The surface we were trying to cover was a mostly helical face of chorismate mutase from Hyphomicrobiales. It offered a broad stretch of leucines, isoleucines and phenylalanines, with arginines and other polar residues alongside.

Our target had this sequence: MKEERTPRQLLALRASIDNFDAALVHILAERFRCTESVGILKAQHGLPPIDHQREKNQIERLRSLAKEAQVDPDFVEGFFKFIVREVVHHHEDTAALELGGQGKGIRKK

We started from this helical minibinder of 83 residues: DDDDDDDDDEDDEEIWDALLIIVLAILRMAENGGLTEETLEKFIKILKALLKEAEGKNEGAAKVIKRLIKAAEKMKEILAKAQ

A model of the two together, with the target as the first chain:
């Protein structure tokens, strides 16, 4: 469809979509906090920061879930890798603050 | 010998990752027109399975999952009225 009119059903769907947008932001924030906590624990216990086999297994699980949810697995893998890179850059930026950064976040989000 | 490893941190990441995939799938189908009552029922079943895994381990995730199930059920009702 869509006819050119703006039915009440379209407005209700948009409100529901806004709820999922808000959930997306919340889920990302919680994931980010979780990865920071894991990184600190690994450093305290002298564990390696990267486990390539675990990352491969995690990607395979996410790709399988994406197929079940009818989402392109390549898109999901790319999105996941983007998130992981942002976490790594955040940790590197924190370390780089002592080299030349100010105290204010380079990324405000 | 009671010094089990703390795999809970890895389980927390997997729960949040699974929720991320489900939300992205719903949003993509809403944008592309693939969102139907049948598709939403499949998502709700997956969410309920994730809720069972999260309860007792990650109550923050359990609260989010409950909200997502409620939102998905509301969206399913909206689509049913559109027919």
């Amino acid at each position: 469809m869509k006819e050119e009119r703006t039915p009440r059903q379209l407005l209700a769907l948009r409100a529901s979509i806004d709820n999922f947008d808000a959930a997306l932001v919340h889920i990302l924030a919680e994931r980010f906090r979780c990865t920071e906590s894991v990184g600190i624990l690994k450093a305290q216990h002298g564990l390696p920061p990267i486990d390539h086999q675990r990352e491969k297994n995690q990607i395979e699980r996410l790709r399988s879930l994406a197929k079940e949810a009818q989402v392109d697995p390549d898109f999901v893998e790319g999105f996941f890798k983007f998130i992981v890179r942002e976490v790594v850059h955040h940790h590197e930026d924190t370390a780089a603050l002592e080299l030349g950064g100010q105290g204010k976040g380079i990324r405000k989000k | 010998d009671d010094d089990d490893d703390d795999d809970d941190d890895e389980d927390d990441e997997e729960i949040w990752d699974a929720l991320l995939i489900i939300v992205l799938a719903i949003l993509r189908m809403a944008e592309n027109g693939g969102l139907t009552e049948e598709t939403l029922e499949k998502f709700i079943k997956i969410l309920k399975a994730l809720l069972k895994e999260a309860e007792g381990k990650n109550e923050g995730a359990a609260k989010v999952i409950k909200r997502l199930i409620k939102a998905a059920e509301k969206m399913k009702e909206i689509l049913a009225k559109a027919q």

All the structures and binding effects here were computed, not measured.

## Variant 1

Glu13Ile and Leu20Met together improved predicted affinity over the starting design. The binder's Glu13 had rested against target Thr35, whereas isoleucine also reached Arg31, Cys34 and Val38, suggesting that this patch suited a branched hydrocarbon. The binder's Met20 kept target Leu28 and Phe79 but gave up leucine's contacts with Leu24, Ile27 and Ile83. Position 13 offered the more obvious explanation, although neither replacement was tested alone. Both were carried forward.

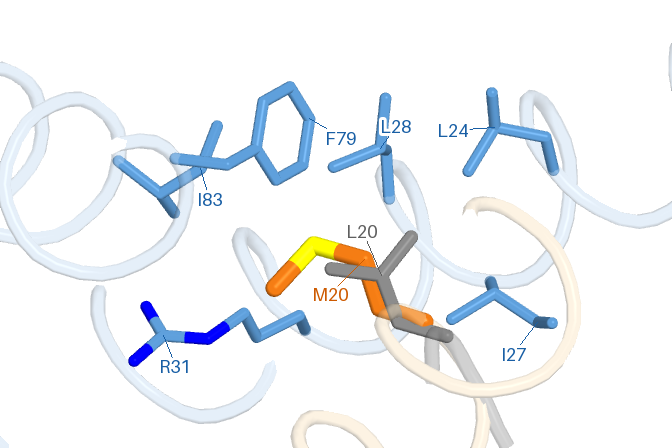
Binder Leu20Met, with the old side chain gray, the new one orange and target residues, including Leu28 and Phe79, blue. Dashes in these pictures mark polar contacts in a single prediction; the description keeps to bonds found in a majority of the models.

## Variant 2

In silico, Ile13Glu, Met20Leu and Ala82Leu lowered affinity relative to the best design so far. The restored glutamate formed a salt bridge with target Arg54 but lost its packing against Arg31, Cys34 and Val38. Binder Leu20 regained target Ile27, binder Leu82 reached target Gln9, and binder Asp17 left target Phe80. The new contacts apparently did not repay the lost packing, and the variant was dropped.

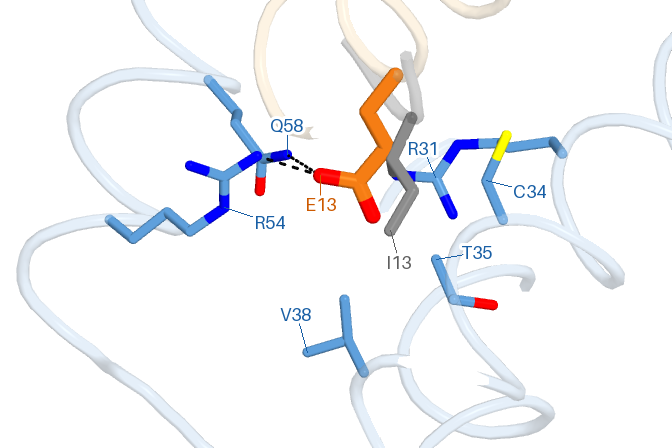
Binder Ile13Glu beside target Arg31, Cys34, Thr35, Val38 and Arg54.

## Variant 3

With Glu53Gly, Leu68Phe and Lys81Glu, the design was expected to bind more weakly than the best so far. Binder Phe68 added target Ile27 to leucine's partners, Phe20 and Ala23, while position 81 had no lasting contact either way. Glycine, however, removed the salt bridge from binder Glu53 to target Arg61. That loss, or glycine's tendency to loosen a helix, may have outweighed the added packing. None was kept.

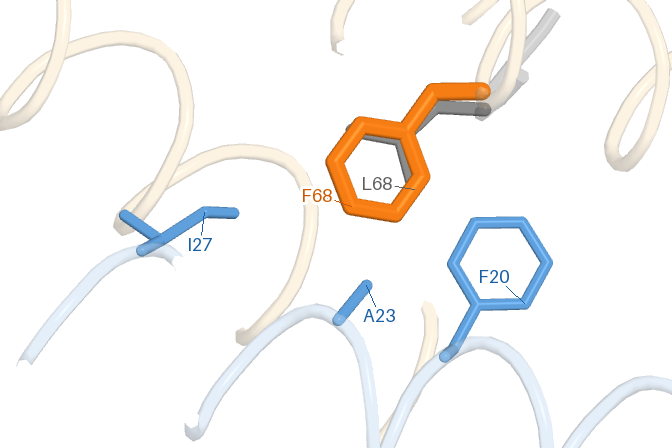
Binder Leu68Phe with target Phe20, Ala23 and Ile27.

## Variant 4

Trp16Asp, Leu27Thr and Arg28Thr made a far worse predicted binder than the best design so far, and were discarded. No reliable bound arrangement emerged, leaving us only the old contacts to reason from. Binder Trp16 had covered target Ile27, Glu30 and Arg31; binder Leu27 had met target Phe20 and Asp21; and binder Arg28 had leaned on target Phe75. Short polar side chains would cover these surfaces poorly, and aspartate might also repel target Glu30.

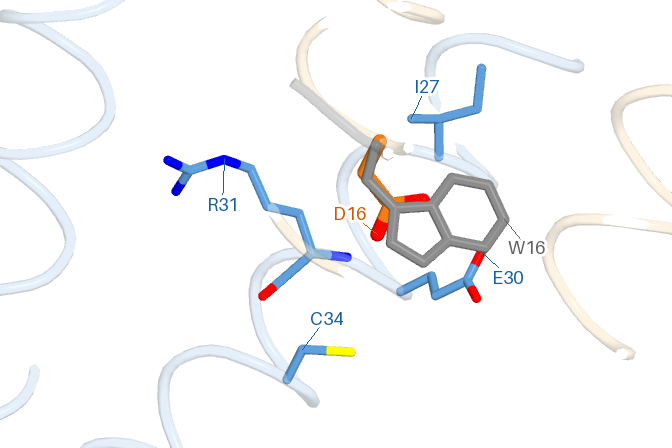
Binder Trp16Asp near target Ile27, Glu30 and Arg31.

## Variant 5

For Asp17Gln, Met20Thr and Ile78Phe, the affinity prediction was a steep decline from the best design so far. The binder could not be placed with confidence. Its Asp17 had formed a salt bridge with target Arg31 and lain against Leu62 and Phe80, and neutral glutamine could not reproduce that charge pairing. Threonine was perhaps too short to reach target Leu28 and Phe79, while phenylalanine may have crowded target Ala12 and Leu13. All were dropped, their separate costs unknown.

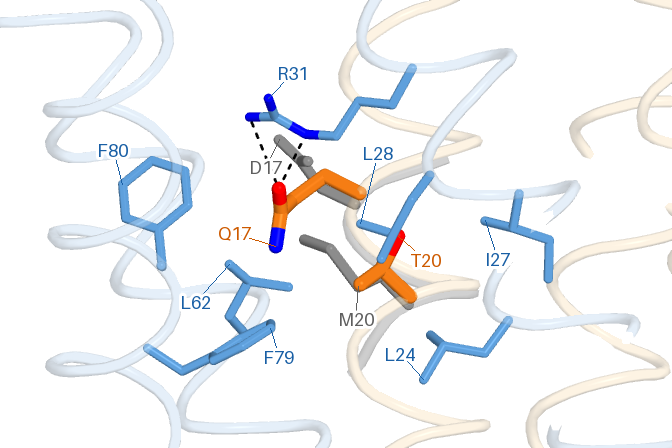
Binder Asp17Gln and Met20Thr among target Leu28, Arg31, Leu62, Phe79 and Phe80.

## Variant 6

In silico, Leu27Ala alone lowered affinity compared with the best design so far. Leucine had packed against target Phe20 and Asp21, whereas alanine only grazed Asp21. Since alanine sits comfortably in helices, the likely cost was lost hydrophobic contact with the aromatic ring. Leucine stayed.

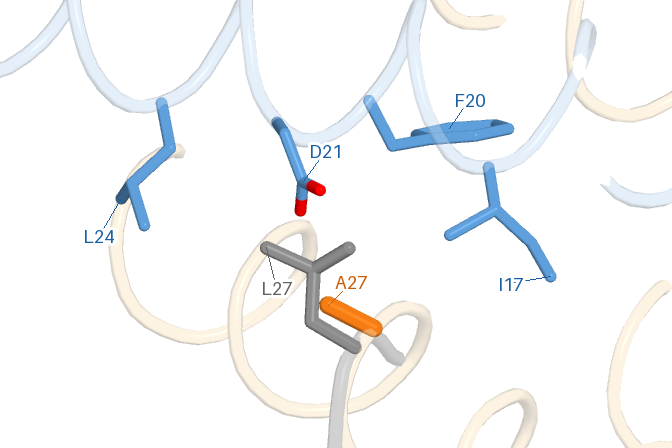
Binder Leu27Ala opposite target Phe20 and Asp21.

## Variant 7

The variant carrying Asp17Tyr and Ile46Leu was expected to bind far more weakly than the best design so far, and was set aside. It yielded no trustworthy complex. Tyrosine put a large neutral ring where a small acid had paired with target Arg31, while leucine reshaped a side chain that had met target Glu68 and Ala69. Together with variant 5, this pointed to binder Asp17 as important, although it was never changed alone.

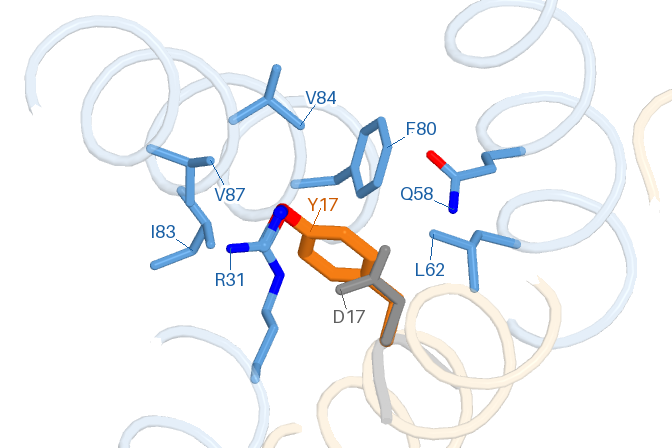
Binder Asp17Tyr with target Arg31, Gln58, Leu62 and Phe80.

## Variant 8

Asp9Leu, Trp16Leu and Arg28Thr gave about as good a predicted binder as the best design so far, and were not adopted. Binder Leu9 extended aspartate's contact with target Val38 to Cys34 and Ser37. Binder Leu16 retained tryptophan's partners, target Ile27, Glu30 and Arg31, while threonine lost target Phe75. Gains and losses may have cancelled. Still, tryptophan looked replaceable by another hydrophobic residue, and Arg28Thr alone seemed unlikely to explain variant 4.

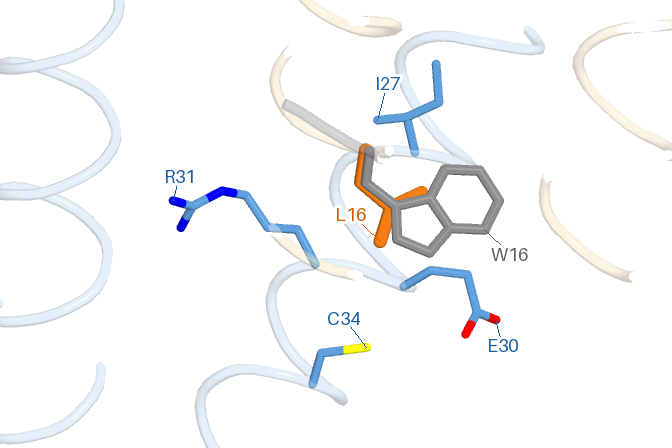
Binder Trp16Leu beside target Ile27, Glu30 and Arg31.

## Variant 9

Asp2Ser, Thr39Lys and Ala82Met brought an improvement in predicted affinity over the best design so far. Methionine reached target Gln9, where alanine had made no stable contact. Binder position 2 remained unengaged, and position 39 only brushed target Gln70 before and after. These contacts did not settle the cause, especially as leucine had also reached target Gln9 in variant 2. All three were carried forward.

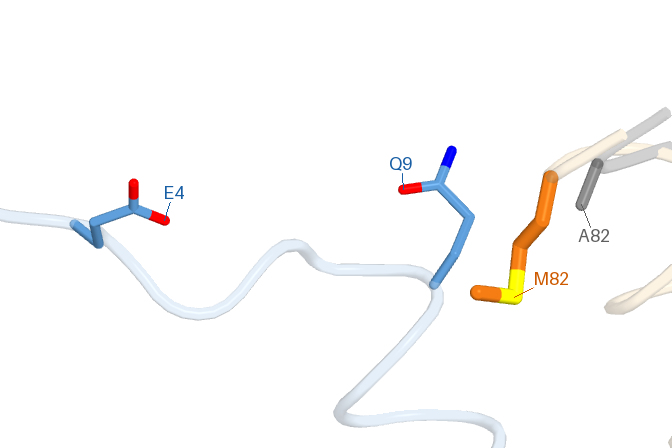
Binder Ala82Met near target Glu4 and Gln9.

## Variant 10

In silico, Ile21Tyr, Leu24Phe and Ile26Pro sharply lowered affinity relative to the best design so far. There was no dependable complex to inspect. Binder Ile21 had fitted against target Leu62, Leu65 and Val76, and binder Leu24 against the target's own Leu24 and Phe79, so larger rings may have overfilled these sites. Proline replaced an isoleucine that touched target Phe20 and, lacking a backbone amide hydrogen, may have distorted the helix there. None was retained.

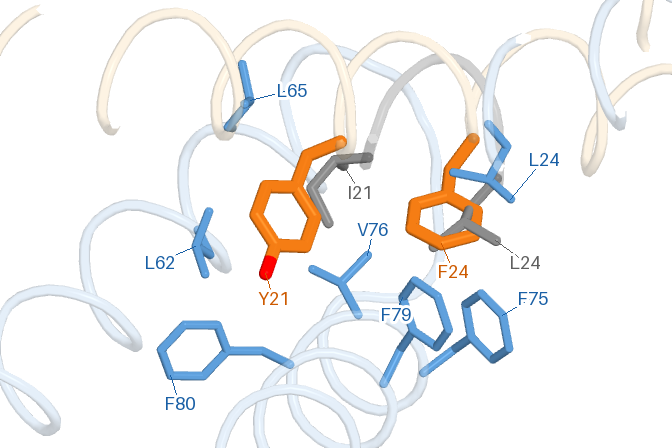
Binder Ile21Tyr and Leu24Phe among target Leu24, Leu62, Leu65, Val76 and Phe79.

## Variant 11

With Asp6Ile alone, the design was expected to bind far more tightly than the best so far. Aspartate had scarcely reached target Leu41, whereas isoleucine packed against both Leu41 and Lys42. Burying leucine and the hydrocarbon stem of lysine plausibly drove the gain. Polar contacts shifted too: binder Asp7 and Asp11 took over from Glu10 in pairing with target Arg54, and binder Glu14 gained a backbone hydrogen bond with target Gln58. The replacement was carried forward.

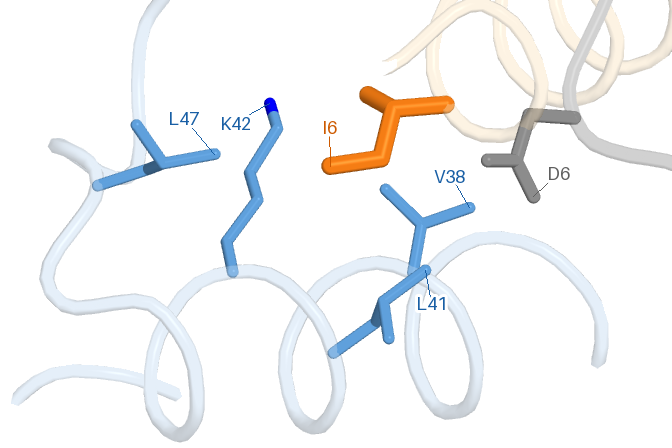
Binder Asp6Ile with target Val38, Leu41, Lys42 and Leu47.

## Variant 12

Lys81Val was modelled as about as good a binder as the best design so far. Both side chains merely skimmed target Gln9, suggesting that this position contributed little. Binder Met82 lost a contact with target Leu13 at no evident cost. Lysine stayed.

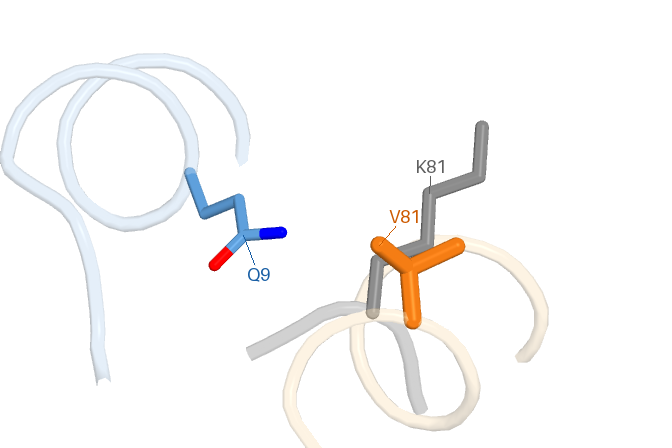
Binder Lys81Val beside target Gln9.

## Variant 13

For Ala72Lys, predicted affinity declined from the best design so far. Alanine had lightly touched target Phe20, and lysine found no consistent partner. Elsewhere, binder Val64 gained target Ile27, but binder Trp16 and Met75 lost their packing against target Arg31 and Ile17, respectively. The long, charged side chain may have disturbed how the helices sat, and it was not kept.

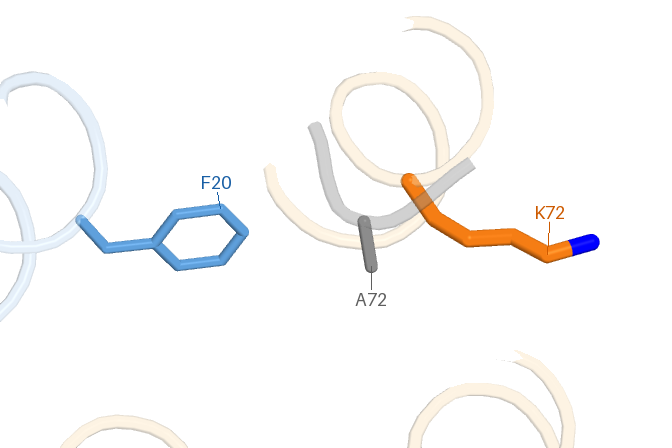
Binder Ala72Lys near target Phe20.

## Variant 14

In silico, Asp3Phe, Ala18Pro and Lys42Asn left affinity about level with the best design so far. From previously unengaged positions, phenylalanine met target His45 and asparagine hydrogen-bonded to the backbone of target Glu68. Proline pressed against target Arg61 and Leu62, which alanine had only grazed.

Meanwhile, binder Ile6 lost target Lys42, binder Glu14 lost its hydrogen bond with target Gln58, and target Arg54 exchanged binder Asp7 for Glu10. The changes may have balanced out, with even proline apparently tolerated here. None was adopted.

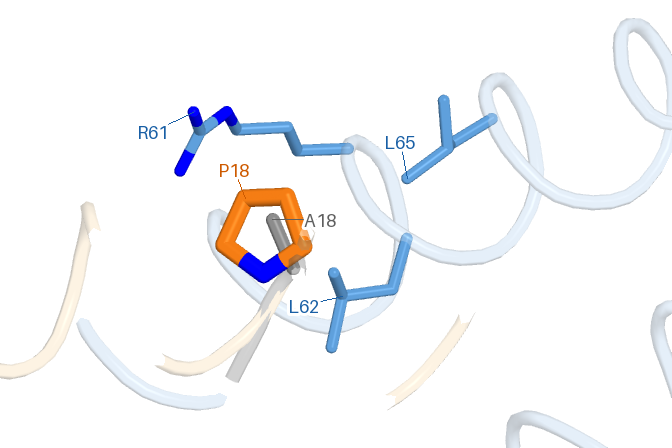
Binder Ala18Pro opposite target Arg61, Leu62 and Leu65.

## Variant 15

The Asp9Leu, Glu14Asp and Ile21Val variant was expected to bind more tightly than the best design so far. Leucine again added target Cys34 and Ser37 to Val38. Binder Asp14 gave up glutamate's contacts with target Gln58 but paired with Arg61 as well as Arg54. Valine, though smaller than isoleucine, added target Leu65 and Ala66 to Leu62 and Val76, perhaps by letting the helix settle closer.

Binder Glu10 also displaced Asp7 and Asp11 at target Arg54, and binder Asp17 lost a hydrogen bond to target Gln58. No single replacement could take the credit, and all were carried forward.

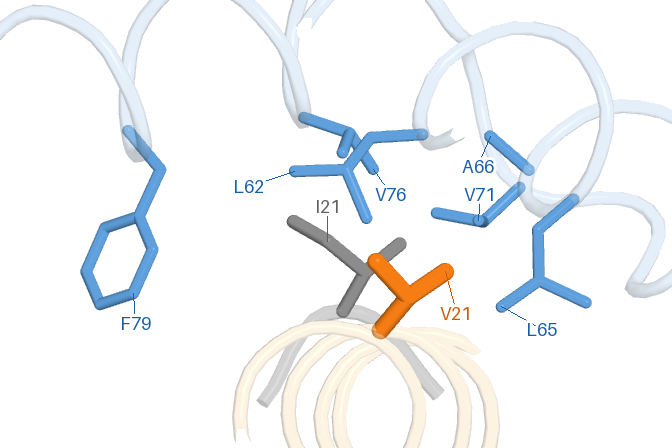
Binder Ile21Val among target Leu62, Leu65, Ala66 and Val76.

## Variant 16

Ala71Glu gave a predicted binder roughly equal to the best design so far. Glutamate kept alanine's contact with target Phe20 and added packing and hydrogen bonds with Ser16 and Asn19. Such bonds replace ones made with water, which may explain why they brought no clear gain. Alanine stayed.

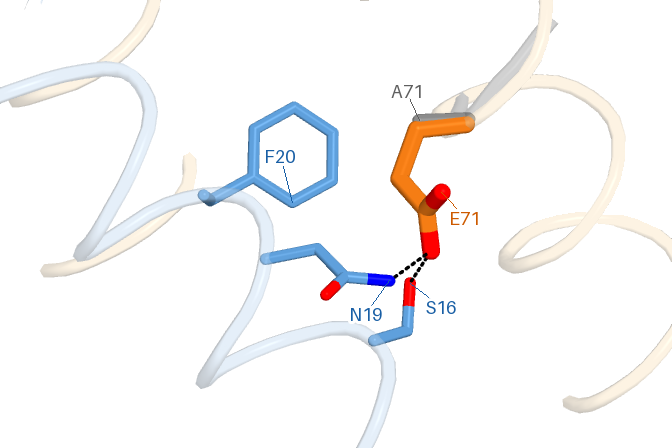
Binder Ala71Glu with target Ser16, Asn19 and Phe20.

## Variant 17

For Asp5Glu, Ala62Val and Val64Gln, predicted affinity showed no real departure from the best design so far. Glutamate firmed up a glancing contact with target Leu41. Glutamine settled against target His26, where valine had only brushed His26 and Ile27, and binder position 62 remained off the interface. These contacts were probably too peripheral to matter much, and the replacements were not kept.

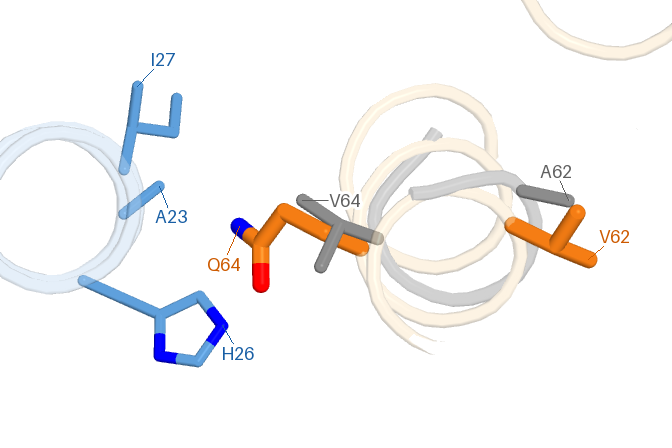
Binder Val64Gln and Ala62Val with target Ala23, His26 and Ile27.

## What the predictions favored

The best design overall was variant 15: DSDDDIDDLEDDIDIWDALMVIVLAILRMAENGGLTEEKLEKFIKILKALLKEAEGKNEGAAKVIKRLIKAAEKMKEILAKMQ

It carried Asp2Ser, Asp6Ile, Asp9Leu, Glu13Ile, Glu14Asp, Leu20Met, Ile21Val, Thr39Lys and Ala82Met. Its interface was modelled with confidence, and it was predicted to bind far better than the starting design.

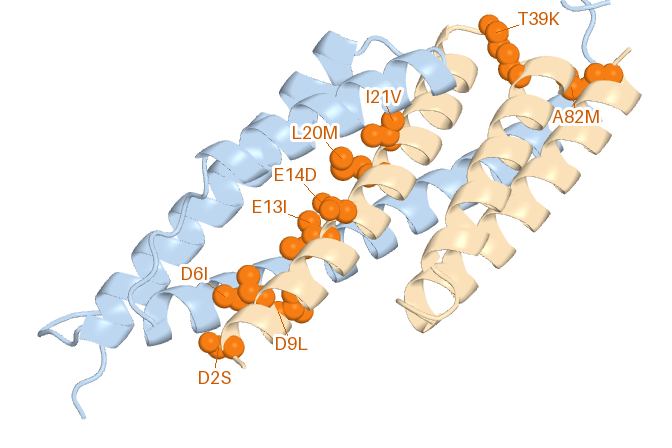
The whole final complex, with the target pale blue, the binder pale orange and side chains that differ from the start as orange spheres.

So what did this target want? The predictions favored aliphatic side chains at binder positions 6, 9 and 13, along the target helix running from Arg31 to Lys42, with the clearest evidence for isoleucine at 6. They also favored keeping acids where arginines awaited: binder Asp17 at target Arg31, and binder positions 10 and 14 around target Arg54 and Arg61.

The center suited hydrophobic binder residues: tryptophan or leucine at 16, methionine at 20 and leucine at 24 against target Phe79, compact valine at 21, and leucine at 27 against target Phe20. The binder's Leu68, Met75 and Ile78 extended that cover from its third helix, while extra polar contacts at the rim added little.

The predictions argued against shrinking binder Leu27 or putting lysine at position 72. Less directly, because these replacements came in groups, they disfavored losing the acid at 17, short polar residues at 16 and 20, aromatic rings at 21 and 24, proline at 26 and glycine at 53.